The starting design is an antibody Fv that sits against glutathione peroxidase with its heavy-chain CDR-H3 loop at the centre of the interface. Each chain is numbered sequentially.

Target: MRKYLILLLVFFALQAVAQKNVYAFKVADNQGKMVSLKKWKGDVLLIVNTATKCGFTPQYKALEALYEKYRAEGFNILDFPCNQFGQQAPGSAAEIHEFCTSNFDVHFPQFAKIDVNGSHEIALYSYLKREQGFRGFGVGTMAEAMDKMLKKKDALYASNSDIKWNFTKFLVSREGKVIARFEPTDDMDMVEKCIVEALHK

Starting design: VH: EVQLVESGGGLVQPGRSLRLSCAASGFDFEDYYMHWVRQAPGKGLEWVSGIDGDGDPLGYADSVKGRFTISRDNAKNSLYLQMNSLRAEDTALYYCAKLLFYGIRDFFDEDVWGQGTMVTVSS VL: DIQMTQSPSSVSASVGDRVTITCRATQGIRGYLAWYQQKPGKAPKLLIYAASTLYSGVPSRFSGSGSGTDFTLTISSLQPEDFATYYCQQYYLAPYTFGGGTKVEIK

Folding the sequences together gives this model.
């Protein structure tokens, strides 16, 4: 019994790793309706876990600008609120949506609040993290502050591919392949450059 | 209400020392980075130094390196600036500041400045 | 250290004018830029942070733009209360240097 349960859990994990693209996954929209990522087949996607009370929350303005600039070329942003980092995404999906539209004029799709790490992480994020790992926060005051804070909580935080903070981004090609990961401290101009390259391949 | 009140300014001769203090209230002081910013009469703003919540300095302006030391006492909700070997060009209004742009913890934190304490370095 | 060059150093303008102030960094600062307004005898007030995000309570006639090394503060229609000195500040790397300031004066 217990031996076969462990084998089943390993089997499900191996099947998640065998996925070639994001289109097999379903996620709940901000009204709780399950939506397949196949809806965005052919688009370049930026998948972001977000918060409303974070020092990086002003990035919503840059994200909206990217969406408006490139949507006609087949670009979309999938916004997944997540309360796991500092409890900085409180409230319902409706309250989060109202905040984002009122403060940042957000027009890209927003989804139900999710877990991105731990026993309740959604399958999409298990896949994203396996495809693109954590490569550090880079340089600068914010990067050093992030590293110091996370090391105080877990000295080995950098040793795995878990999501490290709010506004972690995954770039997905028109074929659904995860081609890049960006941390909240990464240069938004570099994110844009990678989007443009993905759009024109 | 978040308040920052500076003290310890005054008239001092070149080569002497002063210690500035900033009393903080209305927020969880140890969670926030704190800064000193100065403004010479009729001149622009100059960032002097900053300090993180653990008491590690963020750095110093080149004009004050080796002469000024920032510190904090979280039990007293107080920020300090030890100013040694004072020069005439250190004459300025010194502000204590809690700057928003360092808010990893909270997007909606207030950007707060004190009223400043005047330091005059003159013979 | 990162130096911030602000221009112009002053501008004479009338109520209703569009005013544009620029700030240039000696290296990329990844949008870690703030704009402050200061009136005589007062502490500075934050207008914009993260290059383009309006601080709470700041009128929408203020806007910020730019990335990398080049940044702009725009006042779309100057009001009587906007006559002040404006400073940019980078907060990418310590020391967190200010620009030299731009004084906006009544014409």

CDR-H3 lies between the target's Lys53–Pro58 stretch and the helix carrying Met142, Met146 and Met149. Heavy-chain aspartates pair with target Lys148 and Lys152, while the light chain reaches target Pro58, Lys61, Val139–Met142 and the region around Asp187. All structures and outcomes here are computed, not measured. Each round mutates the parent, the best design so far.

## Round 1: Y102A, S52N, L93Y

What happens when heavy-chain Y102A joins light-chain S52N and L93Y? The combination is predicted to be severely damaging. In the parent, these positions touch target Thr141, Lys61 and Gly140, respectively. The variant has no reliable pose, and the blame cannot be divided.

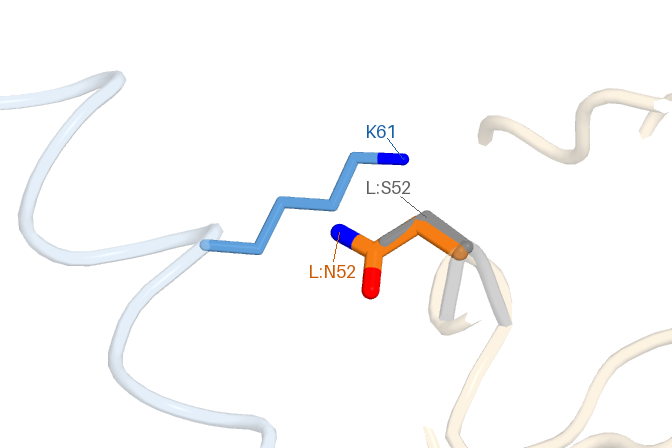
Light-chain S52N, overlaid on the parent's pose near target Lys61, with the old side chain gray, the new one orange and target residues blue. In every panel, a dashed line is a polar contact in that particular model; the description keeps to bonds found in a majority of the models.

## Round 2: Y102S, F107E, Y96N

Can heavy-chain Y102S and F107E, with light-chain Y96N, swap aromatic rings for polar groups? Heavy damage is predicted. The parent's rings lie against target Thr141, Lys53, Thr57, Pro58 and Phe104. No dependable pose remains, perhaps because so much packing surface disappears at once.

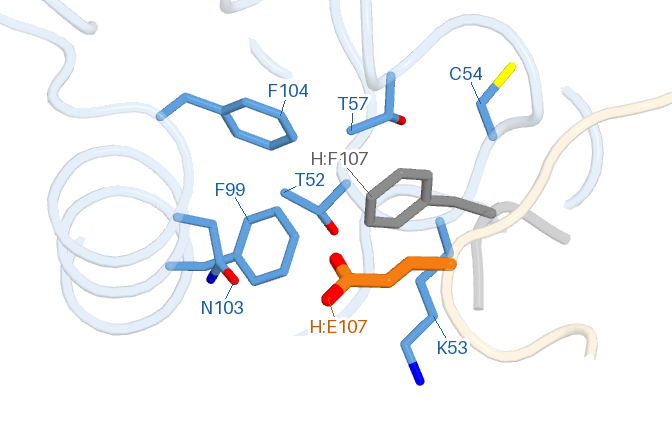
Heavy-chain F107E, overlaid on the parent's pose near target Lys53, Thr57 and Phe104.

## Round 3: R30N

How does light-chain R30N fare in CDR-L1? It is predicted to be advantageous and becomes the parent. Like arginine, asparagine hydrogen-bonds to the backbone of target Thr185 and rests against Asp187, but it also bonds to the Met188 backbone. Light-chain Gly68 gains a backbone hydrogen bond to target Asp189. A shorter side chain may let these surfaces settle together.

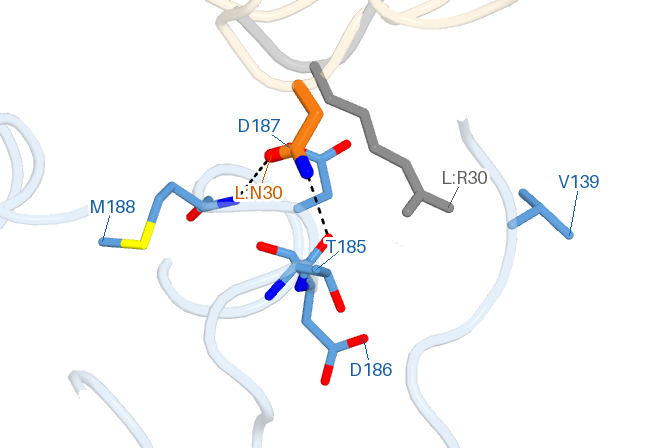
Light-chain R30N beside target Thr185, Asp187 and Met188.

## Round 4: R105G, F107Y, Y96F

What about heavy-chain R105G and F107Y with light-chain Y96F? The set is predicted to be advantageous, and all three carry forward.

In this parent, heavy-chain Arg105 only grazes target Gln88, whereas glycine's backbone hydrogen-bonds to Gln88 and Gly55. Heavy-chain Phe107 packs only on target Lys53; tyrosine adds a backbone bond there and spreads over Thr57, Pro58, Phe99 and Phe104. Light-chain Phe96 still packs on target Thr141 but loses the hydrogen bond. Meanwhile, heavy-chain Tyr102 gains contacts with target Phe56, Pro58 and Gln59. CDR-H3 seems better seated, though no single mutation can be credited.

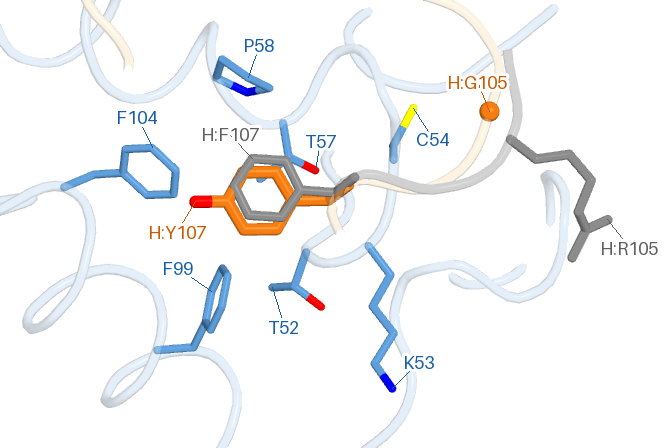
Heavy-chain F107Y and R105G with target Lys53, Thr57, Pro58, Phe99 and Phe104.

## Round 5: D56E

Does the longer acid of heavy-chain D56E matter? It is predicted to be tolerated, with essentially no change, so the parent stays. Both acids form a salt bridge with target Lys148, whose flexible side chain can presumably meet either.

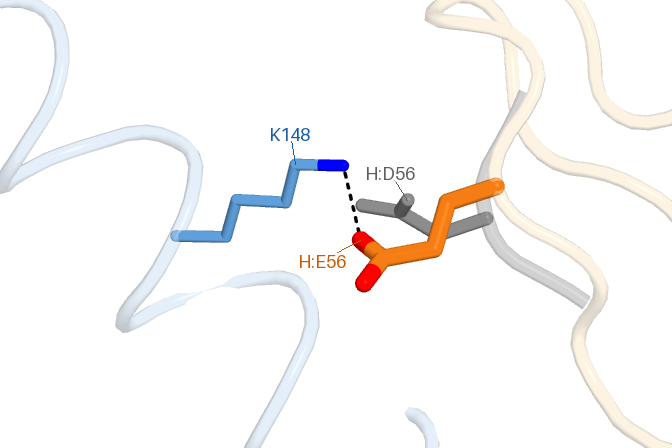
Heavy-chain D56E beside target Lys148.

## Round 6: Y33F

What does heavy-chain Y33F do in CDR-H1? Removing the hydroxyl is predicted to be advantageous, and the mutation is kept. Tyrosine brushes target Ala145, and phenylalanine brushes both Ala145 and Thr141. Such faint contacts do not explain the gain.

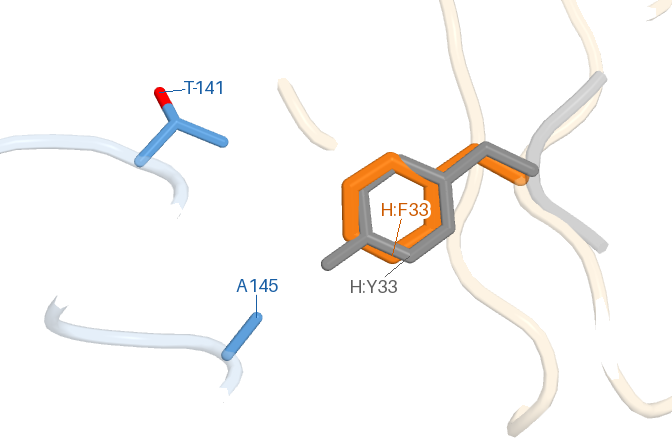
Heavy-chain Y33F near target Thr141 and Ala145.

## Round 7: N30Y

Is there a place for a ring at light-chain N30Y? The prediction is strongly damaging. Asparagine bonds to the backbone of target Thr185 and packs on Asp187, while tyrosine leaves the pose uncertain. Arginine also made those contacts, so the trouble may be the ring's rigid shape more than its size.

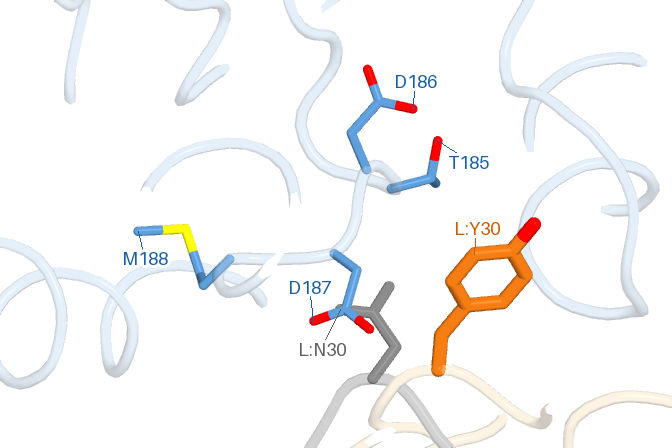
Light-chain N30Y near target Thr185, Asp187 and Met188.

## Round 8: Y102A, I104P, D106K

How does CDR-H3 take heavy-chain Y102A, I104P and D106K? Together they are predicted to be damaging. Ala102 loses tyrosine's hold on target Phe56, Pro58 and Gln59, and Pro104 keeps target Met146 and Met149 but loses Met142. Lys106 gains a backbone bond to target Gly55, yet heavy-chain Tyr107 leaves target Phe99 and Phe104. The lost packing probably outweighs that bond.

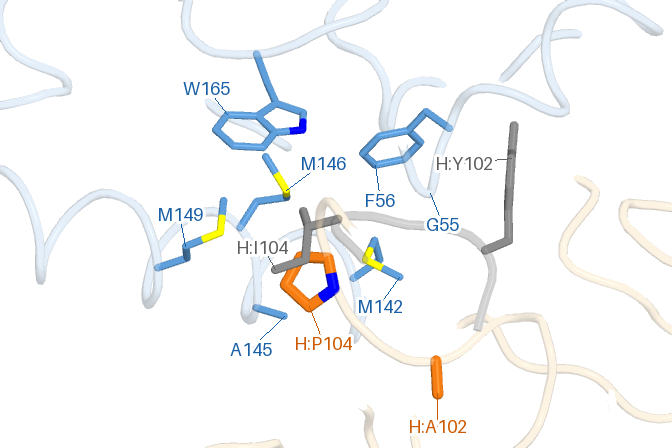
Heavy-chain I104P and Y102A with target Phe56, Met142, Met146 and Met149.

## Round 9: G103K

Can heavy-chain G103K add a side chain to this loop? Doing so is predicted to be damaging. Glycine's backbone bonds to the backbone of target Gly55 and Phe56. Lysine makes no lasting contact, and neighbouring Tyr102 loses its grip too. That close approach may leave room only for glycine.

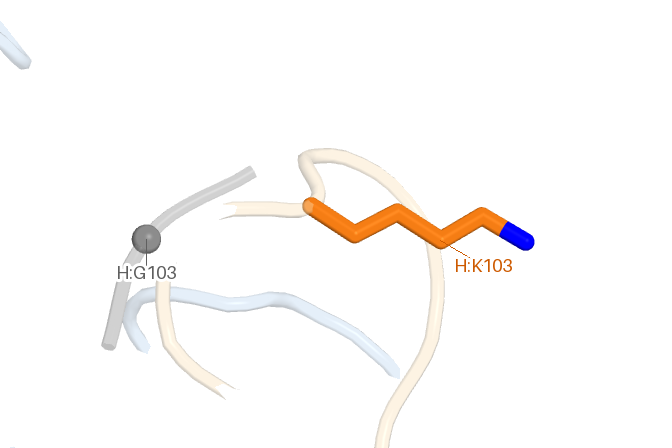
Heavy-chain G103K, with the parent overlaid on the new pose and no target residue close enough to draw.

## Round 10: D106L

What follows from heavy-chain D106L? It is predicted to be severely damaging. Aspartate only skims target Lys53, Cys54, Gly55 and Gln88, and leucine skims Lys53 alone. However, heavy-chain Tyr102 also loses target Pro58 and Gln59, suggesting that aspartate helps shape the loop despite touching little.

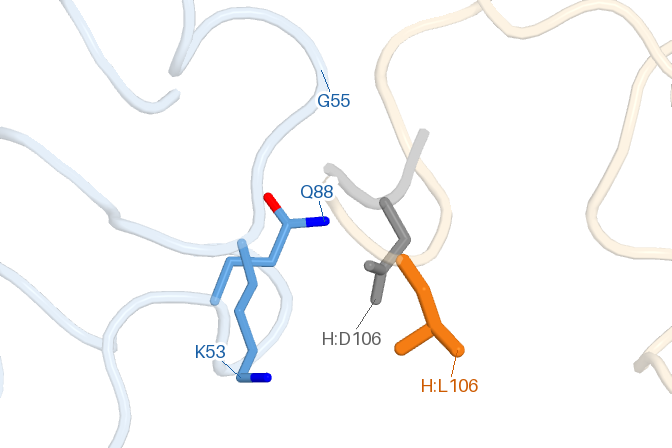
Heavy-chain D106L near target Lys53, Gly55 and Gln88.

## Round 11: Y102G, F108G, N30R

How do heavy-chain Y102G and F108G fare with light-chain N30R? A large, damaging effect is predicted. No credible pose emerges once the rings packing on target Phe56, Pro58, Lys53 and Phe99 are gone. The starting design held its pose with light-chain Arg30, so the glycines are the likelier cause.

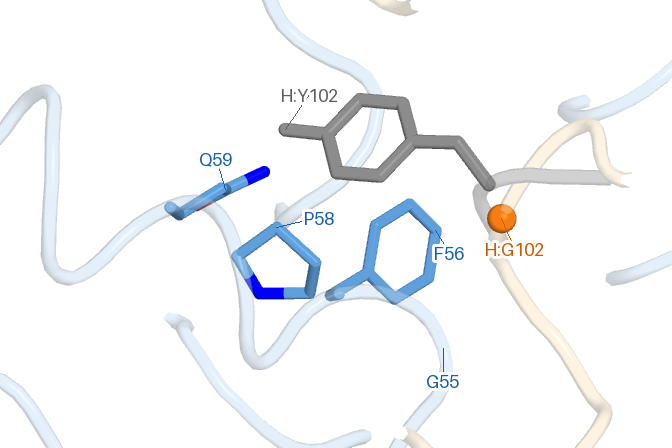
Heavy-chain Y102G near target Phe56, Pro58 and Gln59.

## Round 12: Y102I

Can isoleucine stand in for tyrosine in heavy-chain Y102I? The swap is predicted to be damaging. Tyrosine packs on target Phe56 and Pro58 and hydrogen-bonds to Gln59, whereas isoleucine keeps no stable contact. Heavy-chain Gly103 also loses its backbone bonds. Hydrophobicity alone seems unable to replace the ring's reach and polar tip.

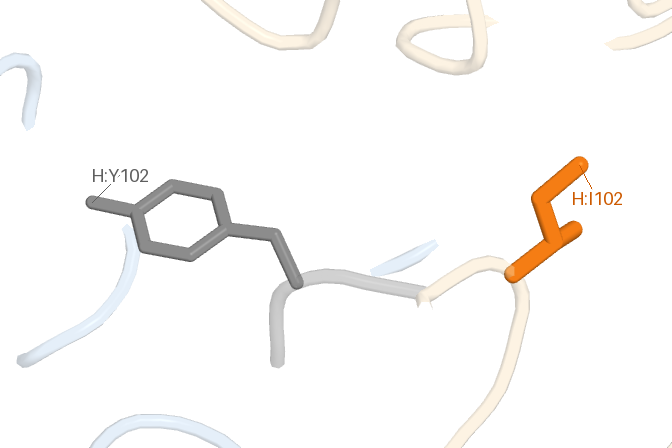
Heavy-chain Y102I, with the parent overlaid on the new pose and no target residue close enough to draw.

## Round 13: Y107Q

What does an amide offer in heavy-chain Y107Q? This mutation is predicted to be very damaging. Tyrosine covers target Lys53, Cys54, Thr57, Pro58, Phe99 and Phe104, while glutamine retains only Cys54. Heavy-chain Tyr102 comes away as well. This largely nonpolar patch apparently needs a broad ring.

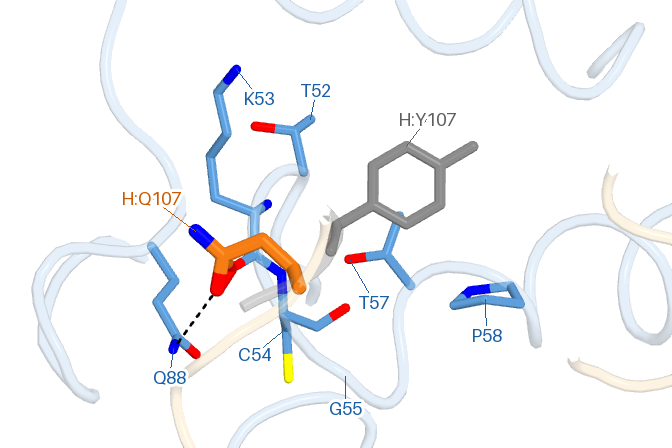
Heavy-chain Y107Q with target Lys53, Cys54, Thr57 and Pro58.

## Round 14: Y107G

And if heavy-chain Y107G removes the side chain? The predicted damage is again large. Tyrosine's extensive packing shrinks to a glancing touch on target Lys53. Hydrogen bonds from heavy-chain Tyr102 to target Gln59 and from light-chain Tyr92 to target Thr141 also disappear, suggesting that the ring steadies the wider interface.

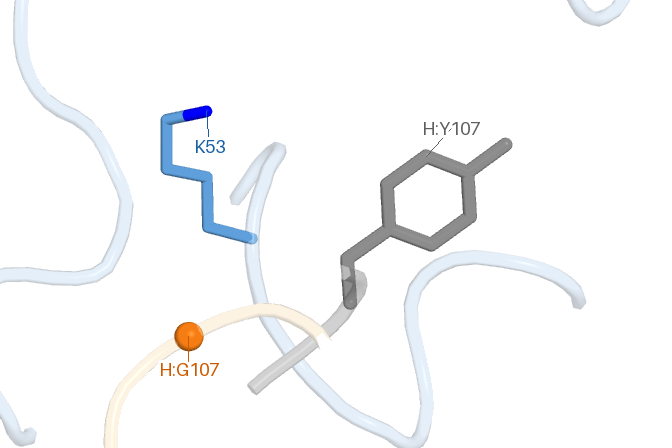
Heavy-chain Y107G near target Lys53, with the parent overlaid on the new pose.

## What this target wants

The best design comes from round 6. It carries heavy-chain Y33F, R105G and F107Y with light-chain R30N and Y96F, and is predicted to be far better than the start, with a confidently modelled interface.

Final design: VH: EVQLVESGGGLVQPGRSLRLSCAASGFDFEDYFMHWVRQAPGKGLEWVSGIDGDGDPLGYADSVKGRFTISRDNAKNSLYLQMNSLRAEDTALYYCAKLLFYGIGDYFDEDVWGQGTMVTVSS VL: DIQMTQSPSSVSASVGDRVTITCRATQGINGYLAWYQQKPGKAPKLLIYAASTLYSGVPSRFSGSGSGTDFTLTISSLQPEDFATYYCQQYYLAPFTFGGGTKVEIK

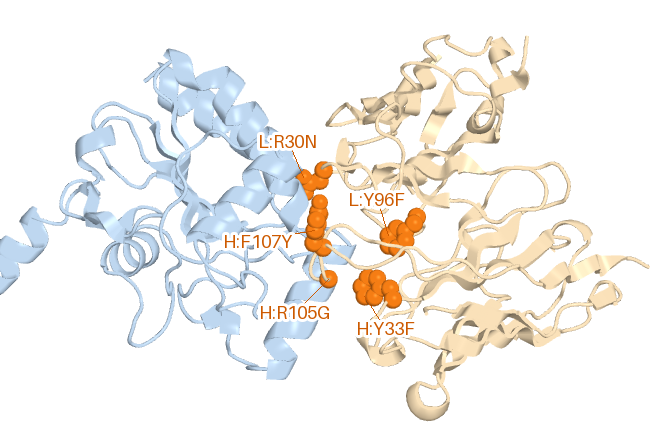
The final complex, with the target pale blue, the binder pale orange and side chains that differ from the start as orange spheres.

The predictions favor a CDR-H3 anchored by aromatic rings: heavy-chain Tyr102 against target Phe56, Pro58 and Gln59, and Tyr107 over the patch containing target Phe99 and Phe104. Between them, they favor Gly103 for close backbone pairing and Asp106 over leucine. Heavy-chain Gly105, Ile104 on the target methionines and Phe108 on target Phe99 also belong to the best design, though none was varied alone.

Around this core, the predictions favor phenylalanine at heavy-chain 33 and asparagine at light-chain 30. Heavy-chain acids meet target Lys148 and Lys152, with either acid serving at position 56. The changes to avoid are removing the CDR-H3 rings, putting bulk at heavy-chain 103 or leucine at 106, and placing tyrosine at light-chain 30.